# Side-chain swaps in an antibody Fv against a DJ-1/PfpI family protein

The target is a DJ-1/PfpI family protein from Neorhizobium.

Target sequence: MVNPDKLRLDPKALALVRGYVAAGKPVASICHGPRLLVEADVLPGRRATAWYSIRTDLKNVGATIVDEEVVLDGNIITSRMPSDLPAFNRAIVAALRTERKGTTSRRVLQKEVA

Starting Fv, numbered sequentially along each chain: VH: EVQLVESGGGLVQPGGSLRLSCAASGFAFGYNYMSWVRQAPGKGLEWVSVIFVNGSTRYADSVKGRFTISRHNSKNTLYLQMNSLRAEDTAVYYCARGFSGMDVWGQGTTVTVSS VL: DIVMTQSPSFLSASVGDRVTITCRASQGISYYSLAWYQQKPGKAPKLLIYAADYLESGVPSRFSGSGSGTEFTLTISSLQPEDFATYYCQQRDYSLRLTFGQGTKLEIK

Modelled complex:
Amino acid sequence: MVNPDKLRLDPKALALVRGYVAAGKPVASICHGPRLLVEADVLPGRRATAWYSIRTDLKNVGATIVDEEVVLDGNIITSRMPSDLPAFNRAIVAALRTERKGTTSRRVLQKEVA
Amino acid sequence: EVQLVESGGGLVQPGGSLRLSCAASGFAFGYNYMSWVRQAPGKGLEWVSVIFVNGSTRYADSVKGRFTISRHNSKNTLYLQMNSLRAEDTAVYYCARGFSGMDVWGQGTTVTVSS
Amino acid sequence: DIVMTQSPSFLSASVGDRVTITCRASQGISYYSLAWYQQKPGKAPKLLIYAADYLESGVPSRFSGSGSGTEFTLTISSLQPEDFATYYCQQRDYSLRLTFGQGTKLEIK
Repeated sequence: MVNPDKLRLDPKALALVRGYVAAGKPVASICHGPRLLVEADVLPGRRATAWYSIRTDLKNVGATIVDEEVVLDGNIITSRMPSDLPAFNRAIVAALRTERKGTTSRRVLQKEVA
Repeated sequence: EVQLVESGGGLVQPGGSLRLSCAASGFAFGYNYMSWVRQAPGKGLEWVSVIFVNGSTRYADSVKGRFTISRHNSKNTLYLQMNSLRAEDTAVYYCARGFSGMDVWGQGTTVTVSS
Repeated sequence: DIVMTQSPSFLSASVGDRVTITCRASQGISYYSLAWYQQKPGKAPKLLIYAADYLESGVPSRFSGSGSGTEFTLTISSLQPEDFATYYCQQRDYSLRLTFGQGTKLEIK
């Protein structure tokens, strides 16, 4: 039976997110994008933020919601809205500099669902 | 290759202590949830504890106050300190990567609590 | 605590059969928190399904999951010899604690 309340996402995209998180690669998501992180089940016990309308979804999987321009928890970077982009982008750049010191350059995985 | 190897199991008397270790390799250890799960002889799986990426921890009620999960990220090693051991703690102890979906498991180490 | 009750506890079936195992929660749970595992004797458990219905990488497509609320199912569409094992469901609650079902042992008929 299909769960009518579940947002169905591409299993390959979920596997990619789970793999990036497990590998310690930076994963950045803004606005509605953190819903992908909910579906990938990478948020339990983490501090995170998102667009106001989906914060309950994050709470329901065991995340701690923080109302700030950018929230960092390990390799997960989240922001609330487009006006947060300067802080969000600075956090991404900082994460990529840390990765480059010890490893080859990596793409930041970013997904936004509007 | 992702691998988890438990060690430190053995025979111990009731009231005794034991420290389990789990050596991790092939993945970014400090960026992952790590869990302990146990299985008593002939019984089902019982979750014991998790350590989160930020270092916070959770425990099953049956072990809270007696067991302590910890890790050393630079050594890629997870630990379970078990104090005040009881006969009902007798089990195979697995270390696992993850929490809600534990996708990598060790082969387990056996703890026997007996007089 | 949320109690996960599997049914049946024991199942006998033949190669090629369609098999369904049910897991019931004592109260409604998020399907994001529901996983299924397979365990063979003397071996560690293996993750099959996470978030109720997403297949773990490398798991055969004959395995599928479904359900919501208090009732969840694992289905094997055509049983293979290597599928004889014990199956466990598992949930994570909002207080970030886990419980497993008691297990379903699937044996060859």

Nothing here is measured in an assay; all structures and effects on binding are a model's predictions.

## VH A to T at position 28

What does a small, branched alcohol do in CDR-H1?

Prediction: The modelled interaction gets weaker. Alanine rests against target A23; threonine also hydrogen-bonds to that residue's backbone and reaches target G24. VH F99 leaves target P44, but the contacts do not clearly explain the decline.

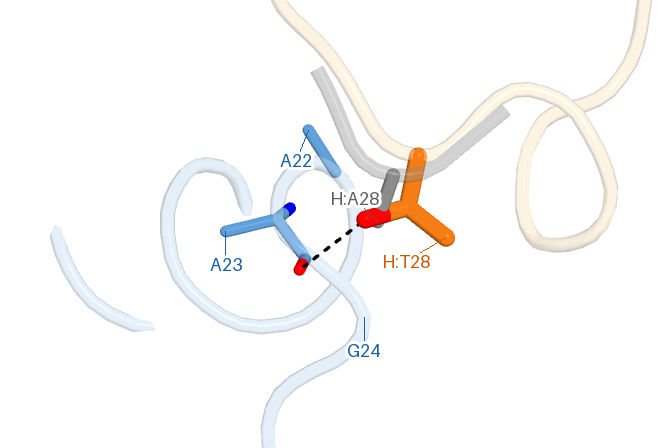
VH A (gray) to T (orange) at position 28, with target A22, A23 and G24 (blue). Here and below, any dashes link polar atoms that lie close in one sampled model; the discussion ignores those that don't recur across predictions.

## VL R to A at position 92

How does trimming this CDR-L3 arginine play out?

Prediction: The swap is predicted to weaken binding. Arginine forms a salt bridge with target D41, lies against P44 and hydrogen-bonds to the V61 backbone. Short, uncharged alanine does none of this, which probably explains the loss.

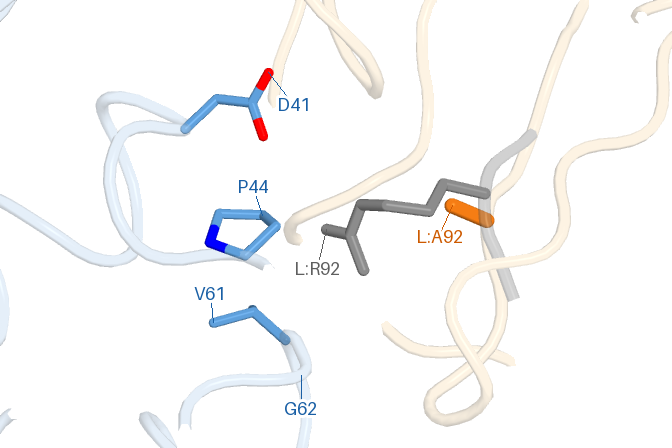
VL R to A at position 92, with target D41, P44, V61 and G62.

## VH Y to T at position 31; VL D to N at position 53

What if CDR-H1 loses a ring and CDR-L2 a charge?

Prediction: The mutant is inferior by the score. VH T31 still touches target G24 and N75. VL N53 replaces salt bridges to target K6 and R8 with a hydrogen bond to R8. The missing charge is a plausible cause, though neither swap is tested alone.

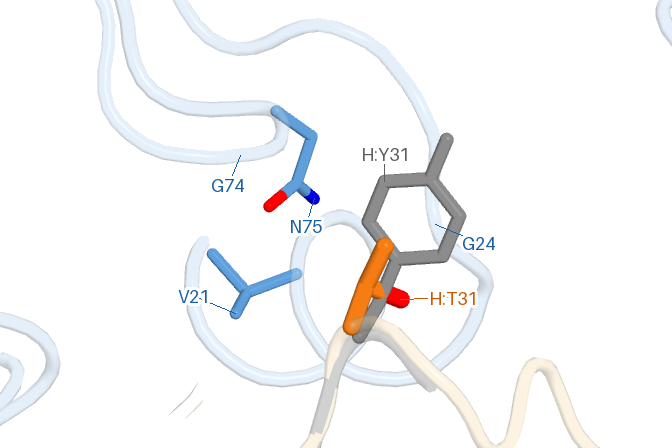
VH Y to T at position 31, near target G24 and N75.

## VH A to M at position 28, G to W at position 101; VL Y to H at position 31

How do bulkier VH loops combine with a smaller CDR-L1 ring?

Prediction: The modelled interaction weakens. VH M28 keeps alanine's contact with target A23, and VH W101 settles against target R18, A40 and D41. VL H31 hydrogen-bonds to target R8 but gives up tyrosine's contacts with N3, D5 and K6. No single swap can be blamed.

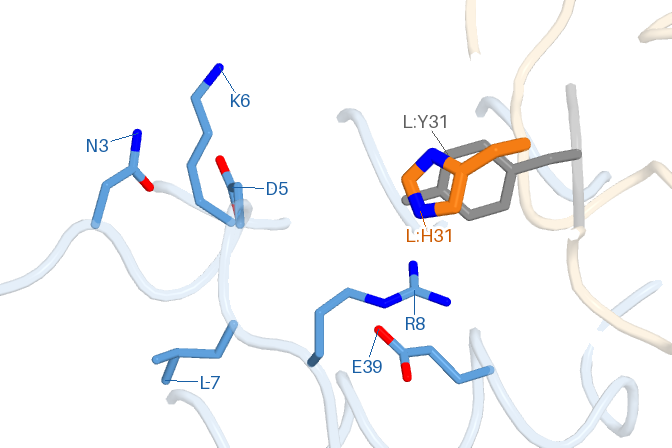
VL Y to H at position 31, near target N3, D5, K6 and R8.

## VH F to Q at position 52

Does an amide suit this aromatic CDR-H2 position?

Prediction: By the score, the mutant is inferior. Phenylalanine lies against target G45, whereas glutamine only grazes P44 and G45. VL Y32 and Y54 also lose hydrogen bonds to target E39. A flat ring may fit the target's proline-glycine stretch better than a flexible, polar chain.

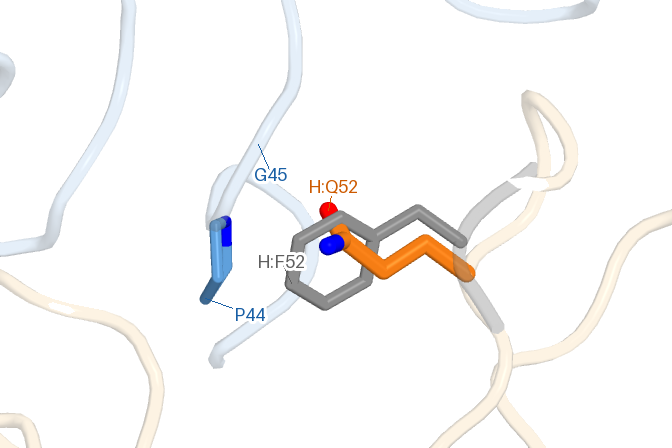
VH F to Q at position 52, with target P44 and G45.

## VH G to L at position 101

What happens when this CDR-H3 glycine gains an aliphatic side chain?

Prediction: The modelled interaction gets stronger, and this mutant becomes the reference. Glycine scarcely reaches target R18 and D41; leucine presses against both, and its backbone hydrogen-bonds to D41. It probably fills space beside their side-chain carbons. The earlier tryptophan also reaches them, but its companion swaps obscure its effect.

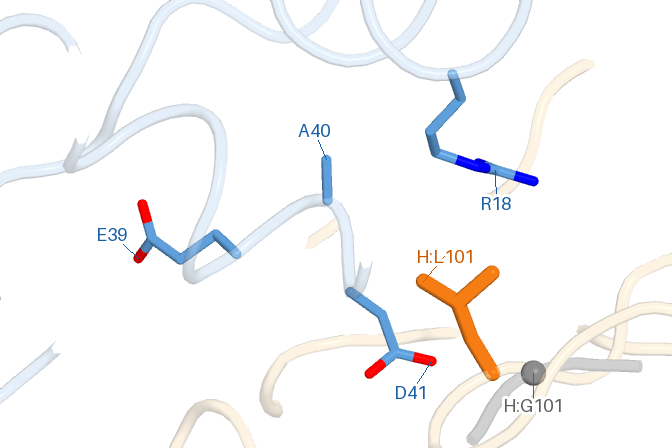
VH G to L at position 101, near target R18 and D41.

## VH Y to F at position 33, S to N at position 100; VL Y to F at position 54

What follows when CDR-H1, CDR-H3 and CDR-L2 each give up a hydroxyl?

Prediction: These swaps are predicted to weaken binding. Both rings stay in contact, but VH F33 loses hydrogen bonds to the target backbone at V42, L43 and P44, and VL F54 at L9. VH N100 lacks serine's side-chain bond to target D41. Lost hydrogen bonding is a likely cause, with each swap's share unknown.

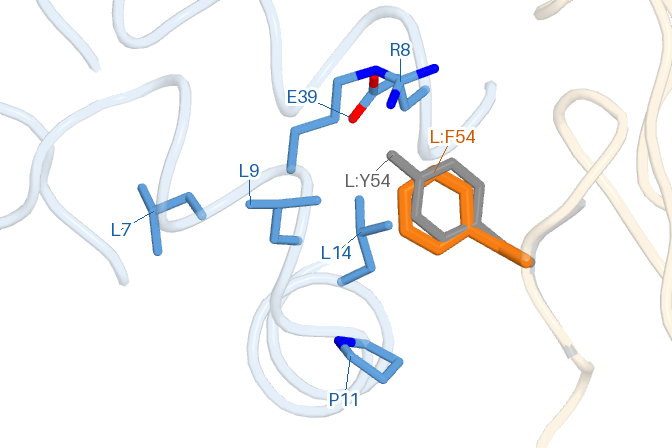
VL Y to F at position 54, near target R8, L9, P11, L14 and E39.

## VH Y to L at position 31, N to R at position 32, S to N at position 100

How does a more positive CDR-H1 fare alongside asparagine in CDR-H3?

Prediction: The mutant is far inferior by the score. In the reference, VH Y31 touches target G24 and N75, VH N32 hydrogen-bonds to the target A22 backbone, and VH S100 bonds to target D41. The mutant cannot be placed reliably, so its contacts are unknown.

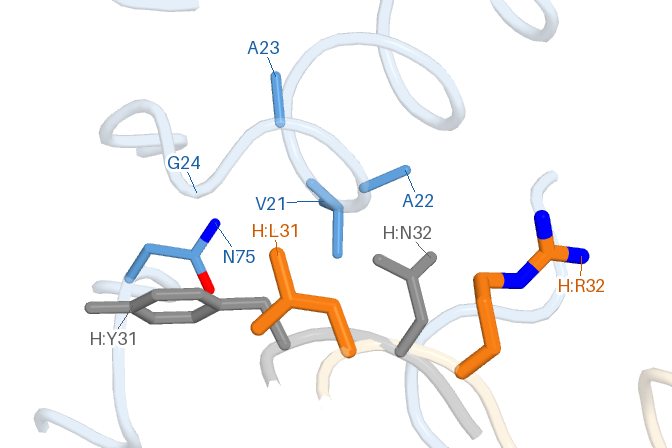
VH Y to L at position 31 and N to R at position 32, near target A22, G24 and N75.

## VH Y to H at position 31, N to W at position 32

What about nitrogen-containing rings at these CDR-H1 positions?

Prediction: The modelled interaction gets much weaker, again without a dependable placement. Both this mutant and the previous one replace VH Y31 and enlarge VH N32. Crowding at target A22 is possible, but so is a cost from losing tyrosine.

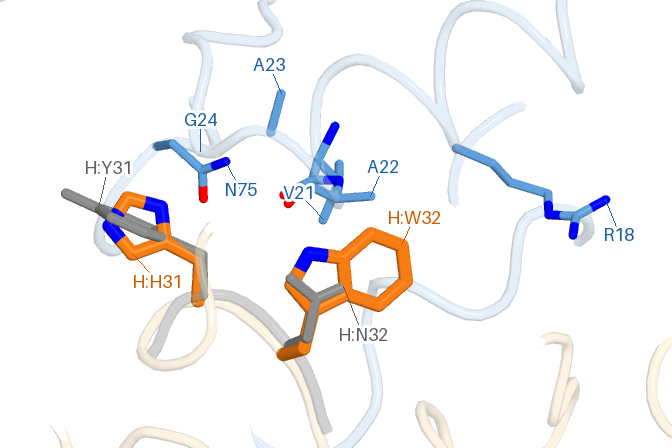
VH Y to H at position 31 and N to W at position 32, overlaid on the reference pose near target A22, G24 and N75.

## VH F to Y at position 99, S to G at position 100; VL I to G at position 29

What do a tyrosine and two glycines bring to CDR-H3 and CDR-L1?

Prediction: The mutant is superior by the score, and all three swaps join the reference. VH Y99 keeps the ring against target P44. VH G100 retains the backbone bond to target D41, suggesting serine's hydroxyl is dispensable, while VL R92 regains its salt bridge to D41. VL position 29 makes no lasting contact before or after. Glycine may let the loops settle differently, but no swap is isolated.

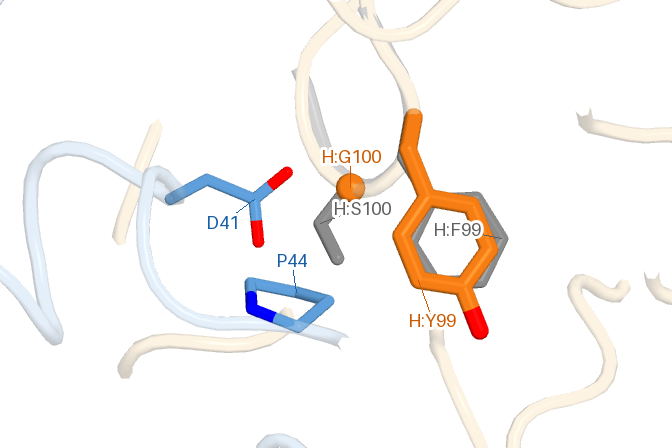
VH F to Y at position 99 and S to G at position 100, with target D41 and P44.

## VL Y to E at position 54

How does an acid behave in place of this CDR-L2 ring?

Prediction: The swap is predicted to weaken binding greatly. Tyrosine lies against target L9, P11, L14 and E39 and hydrogen-bonds to E39. Glutamate keeps only L14, and the Fv shifts. A carboxylate probably suits neither the hydrophobic patch nor the neighbouring acid.

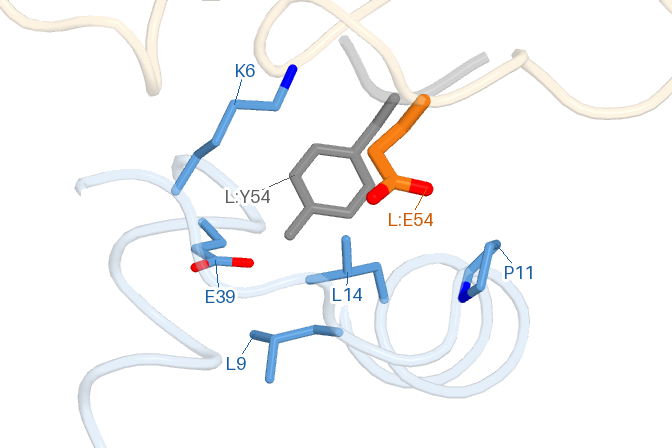
VL Y to E at position 54, near target L9, P11, L14 and E39.

## VH V to P at position 53; VL S to K at position 33

What comes of proline in CDR-H2 with lysine in CDR-L1?

Prediction: The pair is predicted to strengthen binding and is carried into the reference. Where serine has no stable contact, VL K33 forms a salt bridge with target E39 and leans on V61. VH P53 largely gives up valine's contact with target R46. Lysine's reach and charge look the likelier benefit, though proline could help by stiffening its loop.

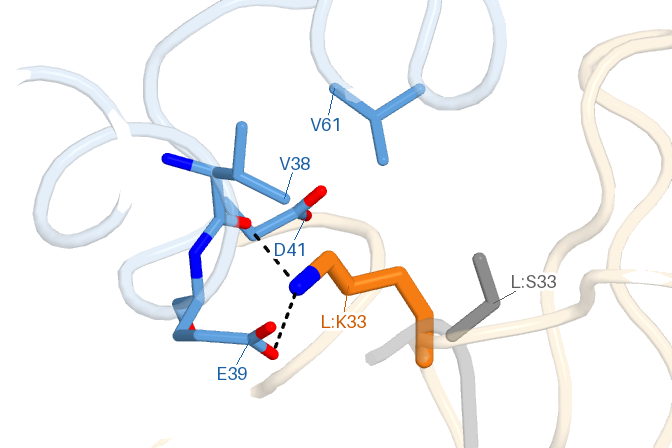
VL S to K at position 33, near target E39 and V61.

## VH G to R at position 100

Does a long, positive side chain suit this CDR-H3 position?

Prediction: The modelled interaction becomes weaker. Arginine keeps glycine's backbone bond to target D41 without adding a salt bridge. VH L101 and VL Y50 lose contact with target R18, so the added bulk or charge may disturb nearby packing.

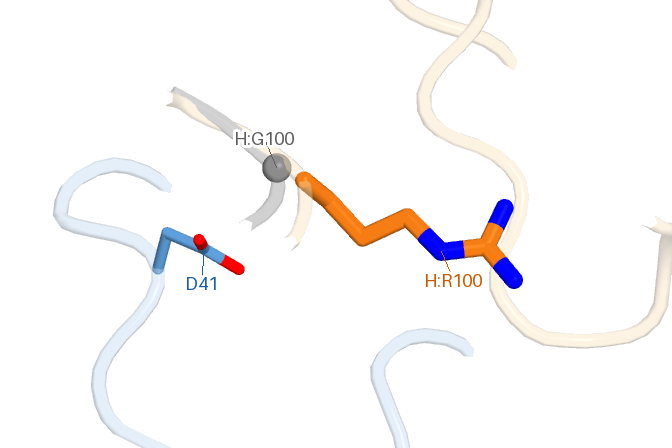
VH G to R at position 100, with target D41.

## VH A to T at position 28; VL K to N at position 33

How do neutral, polar residues fare in CDR-H1 and CDR-L1?

Prediction: By the score, this mutant is far inferior. VH T28 again adds a bond to the target A23 backbone. VL N33 loses the salt bridge to target E39 and merely brushes D41, N60 and V61. Since the threonine alone is unfavourable in the starting design, both swaps may contribute.

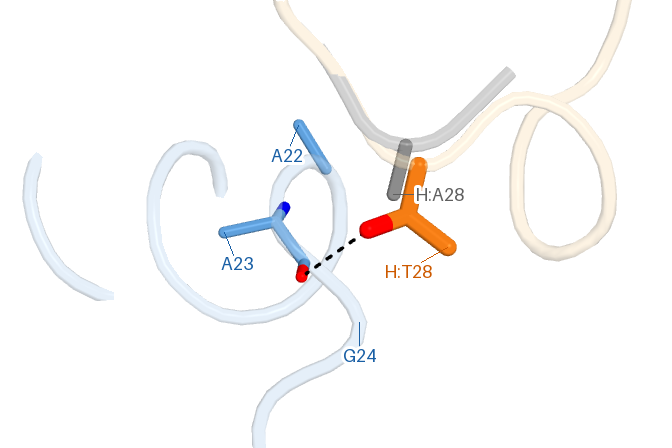
VH A to T at position 28, with target A22, A23 and G24.

## VH Y to V at position 33; VL Y to F at position 54

What if these CDR-H1 and CDR-L2 tyrosines become purely hydrophobic residues?

Prediction: Binding is predicted to weaken, so the reference stands. VH V33 loses the hydrogen bonds to the target backbone at V42 and P44 and hardly reaches P44. VL F54 still covers target R8, L9 and L14 but cannot bond to the L9 backbone. Either loss could matter.

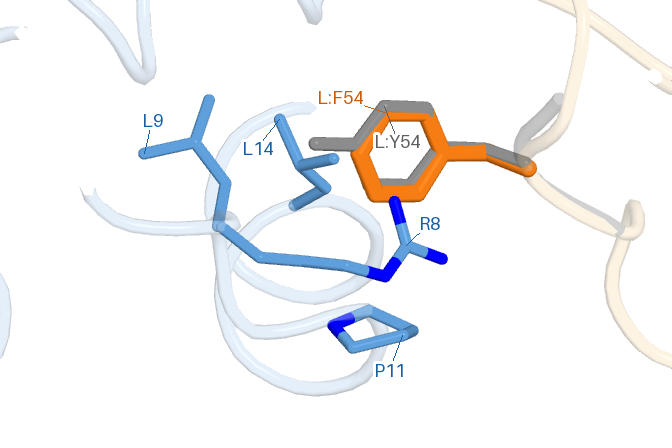
VL Y to F at position 54, with target R8, L9, P11 and L14.

## The resulting design

The best design overall is: VH: EVQLVESGGGLVQPGGSLRLSCAASGFAFGYNYMSWVRQAPGKGLEWVSVIFPNGSTRYADSVKGRFTISRHNSKNTLYLQMNSLRAEDTAVYYCARGYGLMDVWGQGTTVTVSS VL: DIVMTQSPSFLSASVGDRVTITCRASQGGSYYKLAWYQQKPGKAPKLLIYAADYLESGVPSRFSGSGSGTEFTLTISSLQPEDFATYYCQQRDYSLRLTFGQGTKLEIK

In VH it carries V to P at position 53, F to Y at position 99, S to G at position 100 and G to L at position 101. In VL it carries I to G at position 29 and S to K at position 33. It is far superior to the start by the score, with a confidently predicted interface.

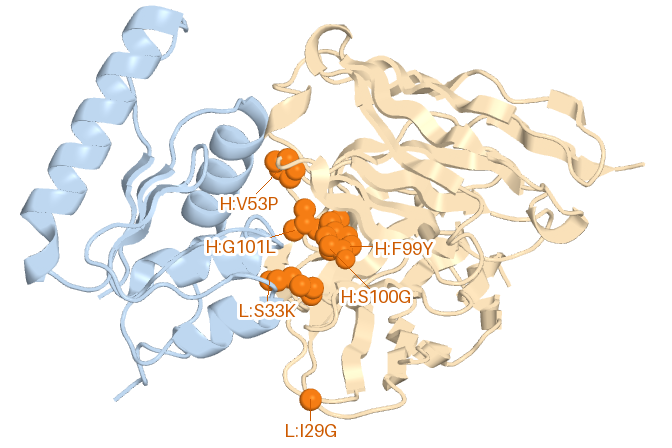
The final complex, with the target pale blue, the Fv pale orange and changed side chains as orange spheres.

## What this target wants

The predictions favor matched charges: VL K33 and R92 against target E39 and D41, VL D53 against target R8, and VH D103 and VL E56 against target R18. They favor leucine at VH 101 beside a small residue at VH 100, and a ring at VH 52. Tyrosines at VH 33 and VL 54 combine packing with bonds to the target backbone, around P44 and L9 respectively.

They disfavor an acid at VL 54, arginine at VH 100, threonine at VH 28, removing the VL salt bridges, and replacing VH Y31 while enlarging VH N32.